# Minibinder design against a chagasin domain protein

The target was the proteinase inhibitor I42 chagasin domain-containing protein from Paracoccaceae.

Target sequence: MSGDILLSMGDAGGSVRVPAGGVVELRLPENPTTGYRWTLPPDSCTEMIEDRNAAPVDGAGVIAGVGAASERVFLFRLKGGAPLHLRLDLTRAWEEGAPPESRFEIELVPQ

Starting minibinder: GPQEEEDDYLIELLEDNLRIFEDNIREVEAVLRRVGPDSERARRLRKELEWLRENKRKAAEFLEKLRRRRRRR

In silico complex, binder last:
């Protein structure tokens, strides 16, 4: 369940070559308890395989989720042969018109 | 179509967040029952609870807006 390419926040603004039909694993920081969520809507150029949060670090006797950092994991396959400009905004969907709290942009270039 | 798929995606994401808000409300309420009612921790938790409840309400309202929009198509 891992991708051919692993991407994180540090890859923002770049251009990354991906094997044709390759699988991308994108991991971005996200704490859903704040209401802020990364949005990667369905797109004809991608096939979503997984869209989940990584479990917070959990120790015996610790209340899970309180103050814990988590990670949003998108695992998707590139479809087609054209470069794809990927943009994700970190937003609360119900706060319409608010500027995004954070942005992630990257160019994915199928080989 | 693409708008329906985006609406379905957002609906699922909001439903997930409502569950998260509900779980956190229950956790905060449980801790509040255990701490001194006049303590600084209790005051902070009550503010957090107010925030959680208000944002759960806003999220639920927007979710119903999306569900109504989807049904019209």
């Amino acid at each position: 369940m891992s991708g051919d390419i692993l991407l994180s926040m540090g890859d923002a603004g770049g251009s990354v070559r991906v094997p044709a039909g390759g699988v991308v694993e994108l991991r971005l920081p996200e704490n859903p308890t704040t209401g802020y969520r990364w949005t990667l809507p369905p797109d004809s150029c991608t096939e979503m395989i997984e869209d989940r949060n990584a479990a917070p670090v959990d120790g015996a006797g610790v209340i899970a989720g309180v103050g814990a950092a988590s990670e949003r994991v998108f695992l998707f396959r590139l479809k087609g042969g054209a470069p794809l400009h990927l943009r994700l905004d970190l937003t609360r969907a119900w706060e319409e018109g608010a500027p995004p709290e954070s942005r992630f942009e990257i160019e994915l270039v199928p080989q | 179509g693409p708008q329906e798929e985006e609406d379905d995606y957002l609906i699922e994401l909001l439903e997930d967040n409502l569950r998260i808000f509900e779980d956190n409300i229950r956790e905060v309420e449980a801790v509040l029952r255990r701490v001194g009612p006049d303590s600084e921790r209790a005051r902070r938790l009550r503010k957090e609870l107010e925030w959680l409840r208000e944002n759960k309400r806003k999220a639920a309202e927007f979710l119903e807006k999306l569900r109504r929009r989807r049904r019209r198509r």

All structures and binding outcomes here were computed predictions, not measurements.

## The helical face against target R37 and W94

The first design, L13->W + I20->M + K65->R, was predicted to compromise binding severely. In the parent sequence, binder L13 lay against target R37, I20 against target P32 and T33, and K65 formed a salt bridge with target E96. The variant could not be placed reliably. Bulky tryptophan may have crowded R37, but no swap was tested alone.

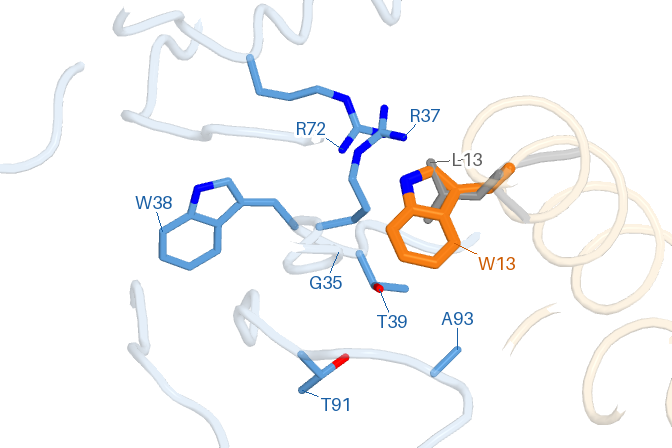
L13->W overlaid on the parent pose near target R37 and T39, with the old side chain gray, the new one orange and target residues blue. Dashes in these pictures mark polar contacts in a single prediction; the text goes by what most predictions agree on, which may be fewer bonds.

The modelled complex with F21->Y + K58->L + F62->E bound far less tightly than the parent sequence. All three original residues had touched target W94. The binder shifted, leaving Y21 on target P32 and T33, and L58 and E62 without steady partners. Glutamate removed an aromatic surface and may also have been repelled by target E96.

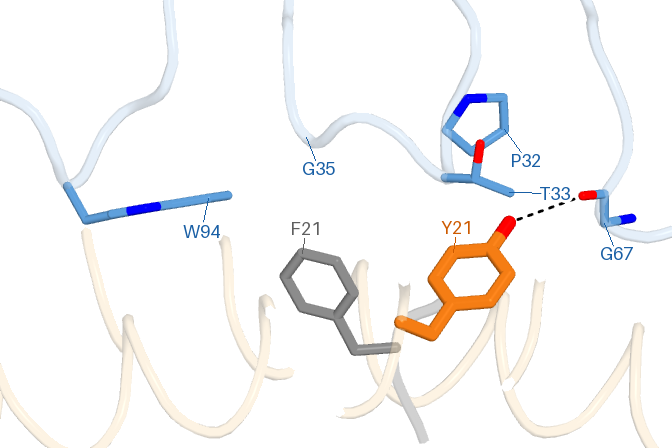
F21->Y with target P32, T33, G35 and W94.

The predicted effect of D16->G + A59->V + F62->W on binding was strongly negative. Glycine could not keep the salt bridge to target R37, and in an altered pose binder V59 lost target W94 while binder W62 moved to target V62. The larger side chains may have fitted poorly around W94.

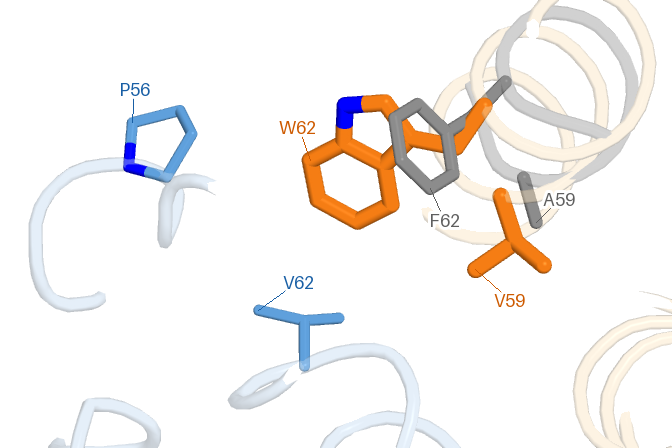
F62->W and A59->V near target P56 and V62, with the parent overlaid on the new pose.

In the prediction, Y9->F + D16->S weakened binding sharply. Binder Y9 had rested along target T39 through P42 and hydrogen-bonded to the L40 backbone. The swaps removed both its hydroxyl and the charge facing target R37, plausibly two anchors, and neither new residue held a contact in the resulting pose.

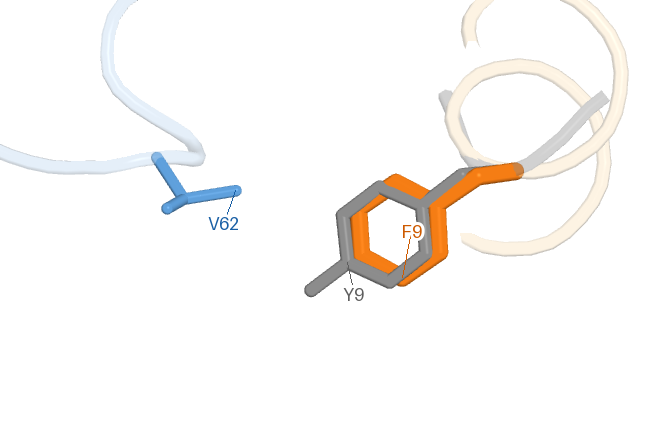
Y9->F near target V62, with the parent overlaid on the new pose.

The L13->S + F62->L design was expected to bind much less tightly than the parent sequence. Small, polar S13 lost the leucine's contact with target R37. Binder F62 had covered target A93, W94 and E96, whereas L62 met target V66 in a different arrangement.

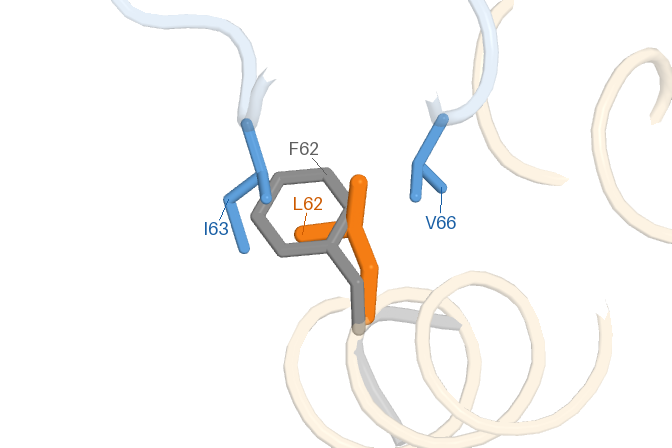
F62->L near target I63 and V66, with the parent overlaid on the new pose.

The computed effect of E5->Q + F62->L was also strongly negative. Binder E5 had only grazed target P42, and Q5 held no contact. L62 again moved to target V66, suggesting that leucine was a poor substitute for a flat ring beside target W94.

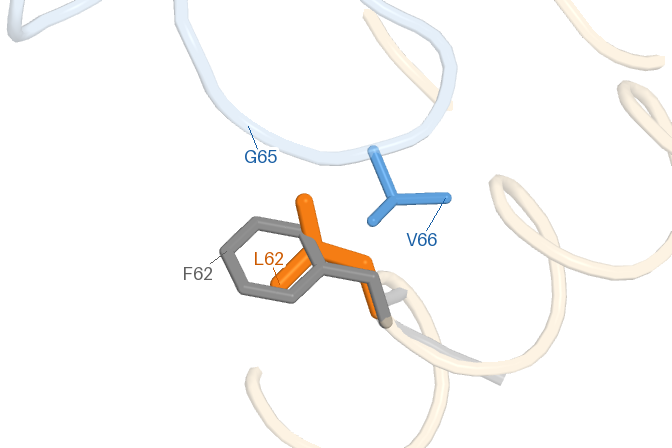
F62->L near target G65 and V66, with the parent overlaid on the new pose.

## Hydrogen bonds along target P32 to P42

Modelling indicated that Y9->Q + F21->Y greatly impaired binding. The pose changed, and binder Q9 kept none of the tyrosine's contacts with target T39 through P42. Binder Y21 again left target W94 for P32 and T33. Its new hydrogen bond to the T33 backbone apparently did not offset the losses.

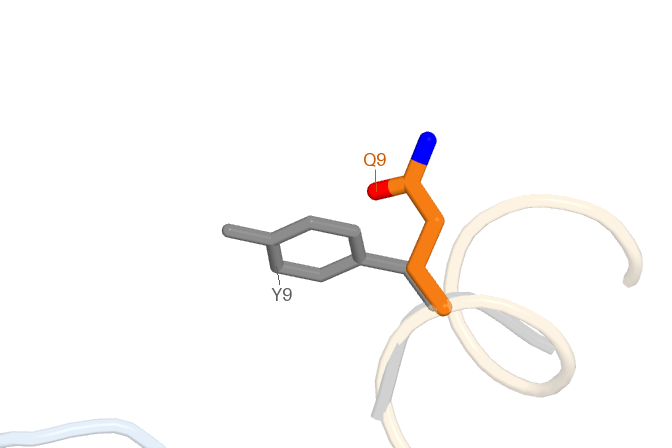
Y9->Q, with the parent overlaid on the new pose.

The complex with Y9->R + L13->E + N17->W was predicted to be far weaker than that of the parent sequence. Binder N17 had hydrogen-bonded to target R37 and the P32 backbone. No dependable pose emerged, but tryptophan may have been too large for that polar site, and charges had replaced the packing surfaces of binder Y9 and L13.

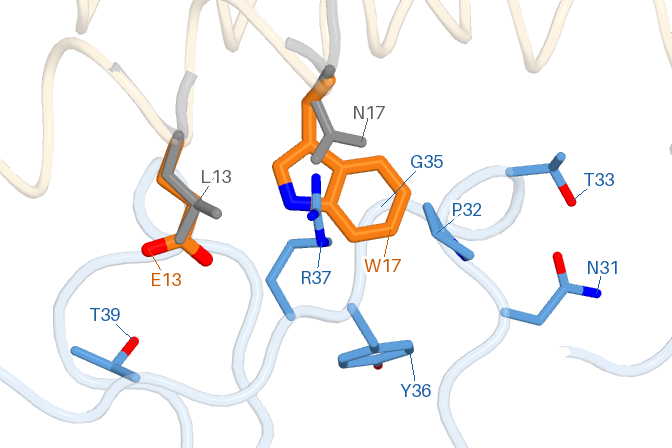
N17->W and L13->E overlaid on the parent pose near target P32, G35 and R37.

The effect of D16->N + G36->S + F62->Y on predicted binding was strongly negative. Asparagine removed the charge paired with target R37, while tyrosine kept a ring at the position facing target W94. Binder G36 sat in a loop with no steady target contact. With the pose unresolved, the lost salt bridge was only one possible cause.

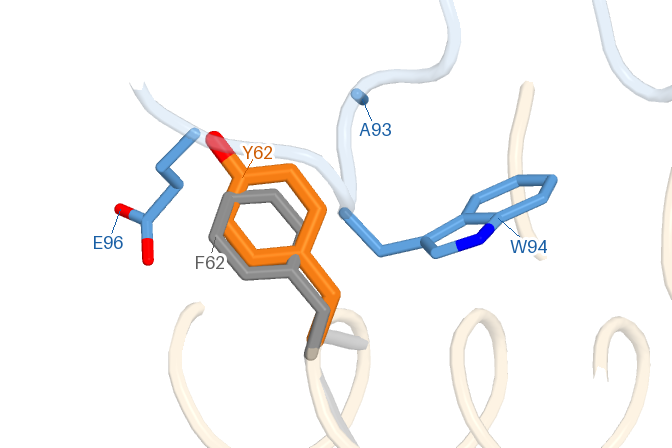
F62->Y overlaid on the parent pose near target A93, W94 and E96.

As computed, L13->Y + F21->K + N55->Y badly compromised binding. Binder L13 had touched target R37, while F21 and N55 lay against target W94, N55 also hydrogen-bonding to it. The variant had no reliable placement, perhaps because both patches were disturbed at once.

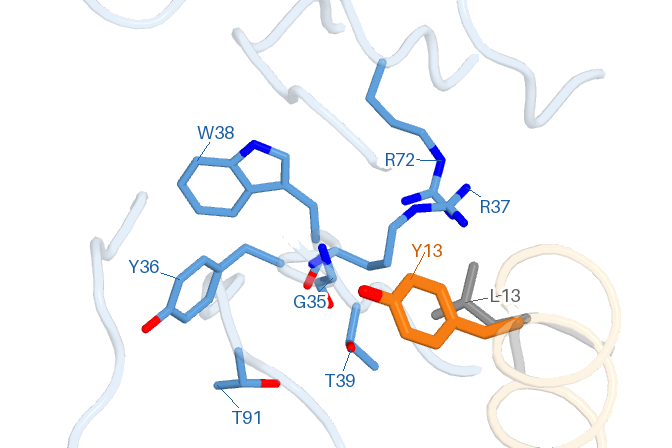
L13->Y overlaid on the parent pose near target R37, W38 and T39.

The E5->A + N17->S design was predicted to bind more tightly than the parent sequence. Alanine gave up a marginal contact with target P42. Serine kept the hydrogen bond to target R37, though it lost the packing there and the bond to the P32 backbone. Elsewhere, binder F21 gained contact with target G35, and binder E48 with target V66. The smaller serine may have let the helices settle closer, or alanine may have steadied the first helix. Both swaps were carried forward into the new parent sequence.

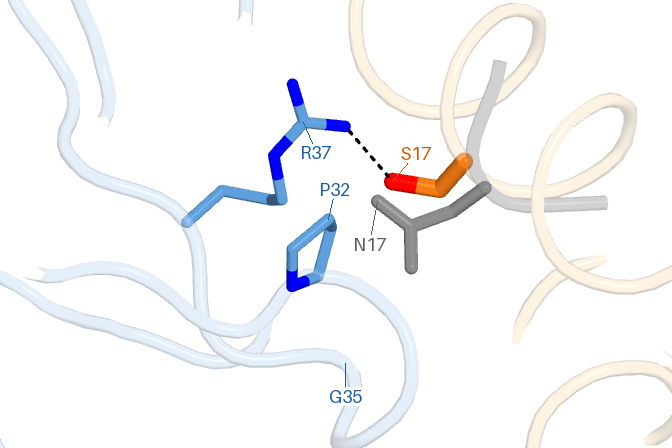
N17->S with target P32, G35 and R37.

## The second helix, from target I63 to E96

The modelled effect of E27->T + F62->N was strongly negative. Binder E27 had no steady target partner, whereas F62 covered target A93, W94 and E96. Losing that ring seemed the likelier cause, although there was no trustworthy pose to confirm it.

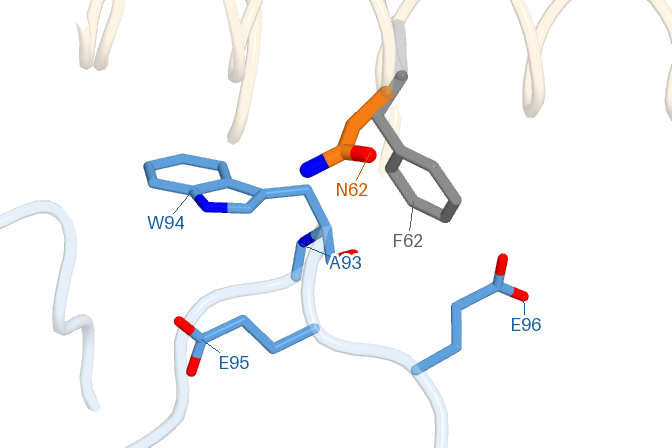
F62->N overlaid on the parent pose near target A93, W94 and E96.

Y9->W + L45->F + A59->R was predicted to reduce binding greatly. All three swaps added bulk, and the binder could not be positioned with confidence. Tryptophan lacked the tyrosine hydroxyl suited to the target L40 backbone, and arginine probably needed more room than binder A59 had against target W94.

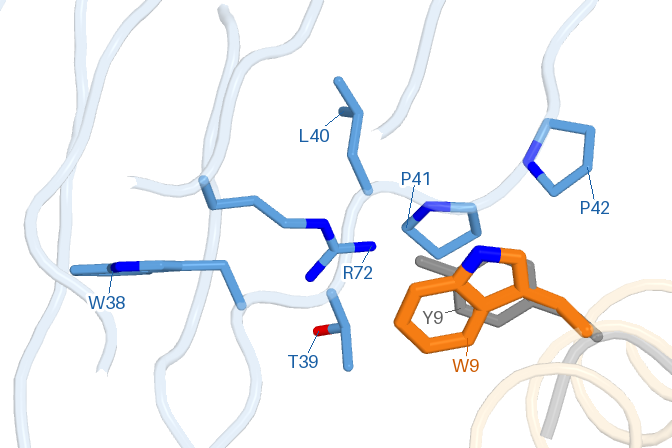
Y9->W overlaid on the parent pose near target T39, L40, P41 and P42.

With D16->L + R41->E, the computed complex bound far less tightly than the parent sequence. Leucine could not form the salt bridge to target R37, while binder R41 had merely brushed target I63. The pose was uncertain, and either the lost ion pair or the charge reversal could have been responsible.

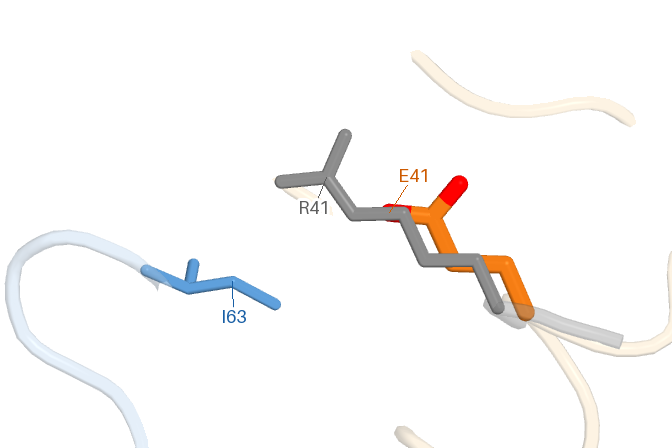
R41->E overlaid on the parent pose near target I63.

The predicted effect of E27->S + R41->E + A59->N was strongly negative. Asparagine put a larger, polar group where binder A59 had met target W94, which may have spoiled a close fit. No clear pose was found, however, and the repeated R41->E swap remained a suspect.

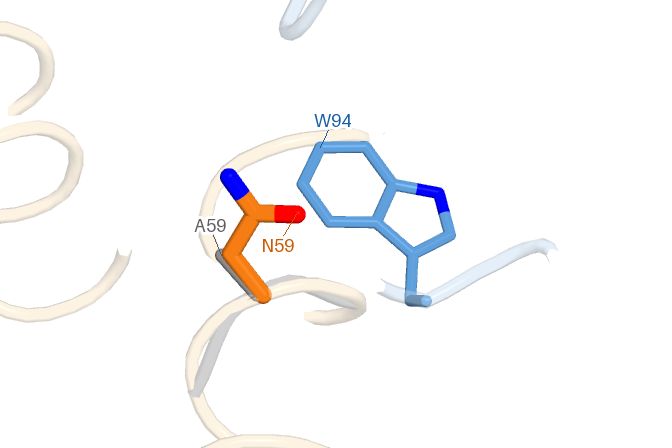
A59->N overlaid on the parent pose near target W94.

In the model, N24->Y + F62->Y appeared roughly neutral. Binder N24 had only skimmed target T33, whereas Y24 lay against target T33 and V62. Binder Y62 retained the contacts with target A93, W94 and E96 and added a hydrogen bond to E96. The contacts did not explain why these additions brought no clear gain, and the parent sequence was kept.

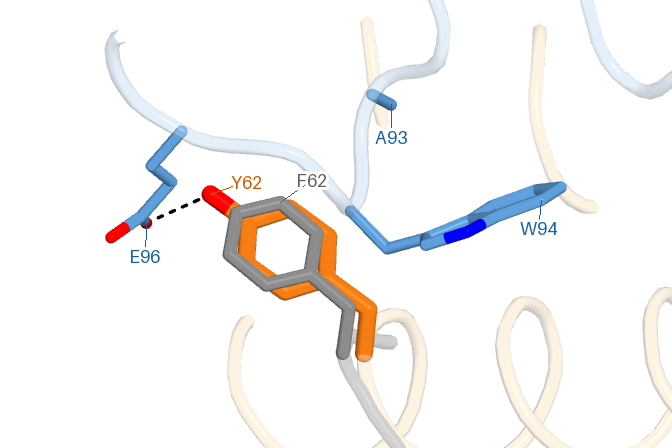
F62->Y with target A93, W94 and E96.

The V31->I + K56->R + K58->G design was expected to bind far more weakly than the parent sequence. Of the replaced binder residues, only K58 had a steady contact, with target W94. The variant's placement was unreliable, and the old contacts could not single out a cause.

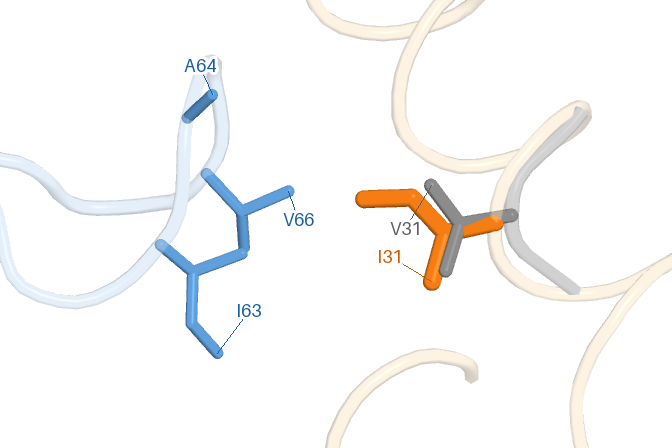
V31->I overlaid on the parent pose near target I63, A64 and V66.

The computed effect of K58->G + E61->A + F62->Y on binding was positive, and all three swaps were kept. Binder G58 only grazed target W94, position 61 still had no steady partner, and Y62 covered target A93, W94 and E96 without the hydrogen bond seen earlier. Binder I20 gained contact with target T33, while binder L14 and E48 lost target A93 and V66, respectively. These mixed changes did not clearly explain the gain, but they suggested that the lysine at binder position 58 was dispensable in this setting.

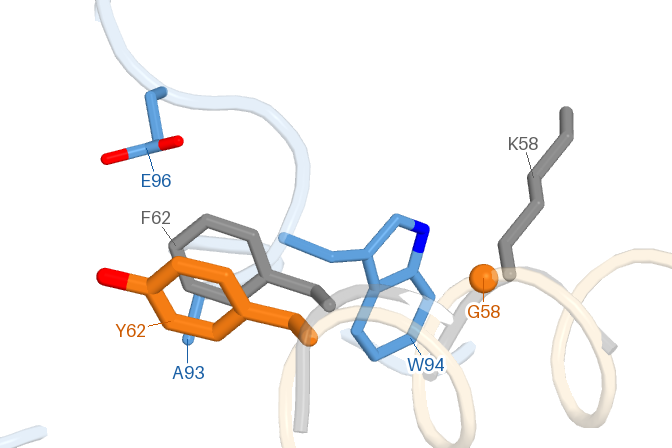
F62->Y and K58->G with target A93, W94 and E96.

## The whole interface

The best design carried E5->A + N17->S + K58->G + E61->A + F62->Y. It was predicted to bind far better than the starting minibinder, with a confidently modelled interface.

Final sequence: GPQEAEDDYLIELLEDSLRIFEDNIREVEAVLRRVGPDSERARRLRKELEWLRENKRGAAAYLEKLRRRRRRR

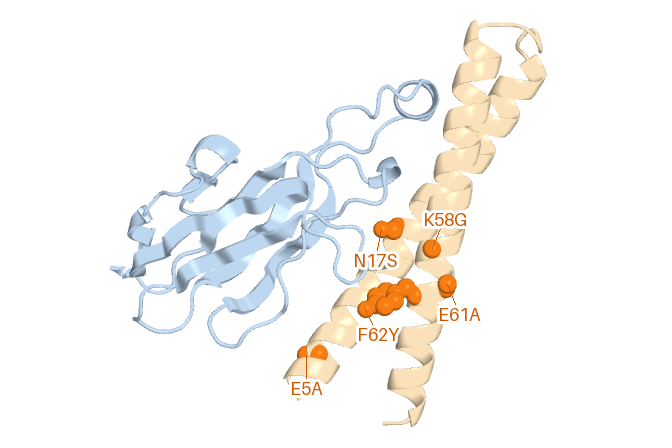
The final complex, with the target pale blue, the binder pale orange and side chains that differ from the start as orange spheres.

The predictions favored a binder that surrounded target W94 with nonpolar L14 and F21, small A59, and phenylalanine or tyrosine at position 62. Binder N55 joined this cluster and hydrogen-bonded to the backbone of target T33 and T34, while positively charged K65 paired with target E96. Target R37 was best met by aliphatic L13, acidic D16 and a small hydrogen-bonding residue such as S17. Binder Y9 supplied a ring and hydroxyl for target T39 through P42, nonpolar I20 covered target P32 and T33, and L45 met target I63.

Because swaps always came in groups, the lessons for single positions remained inferences. On the binder, the predictions disfavored replacing Y9, L13 or F21, removing the charge at 16, reversing it at 41, enlarging 17 or 59, and putting tryptophan or a nonaromatic side chain at 62.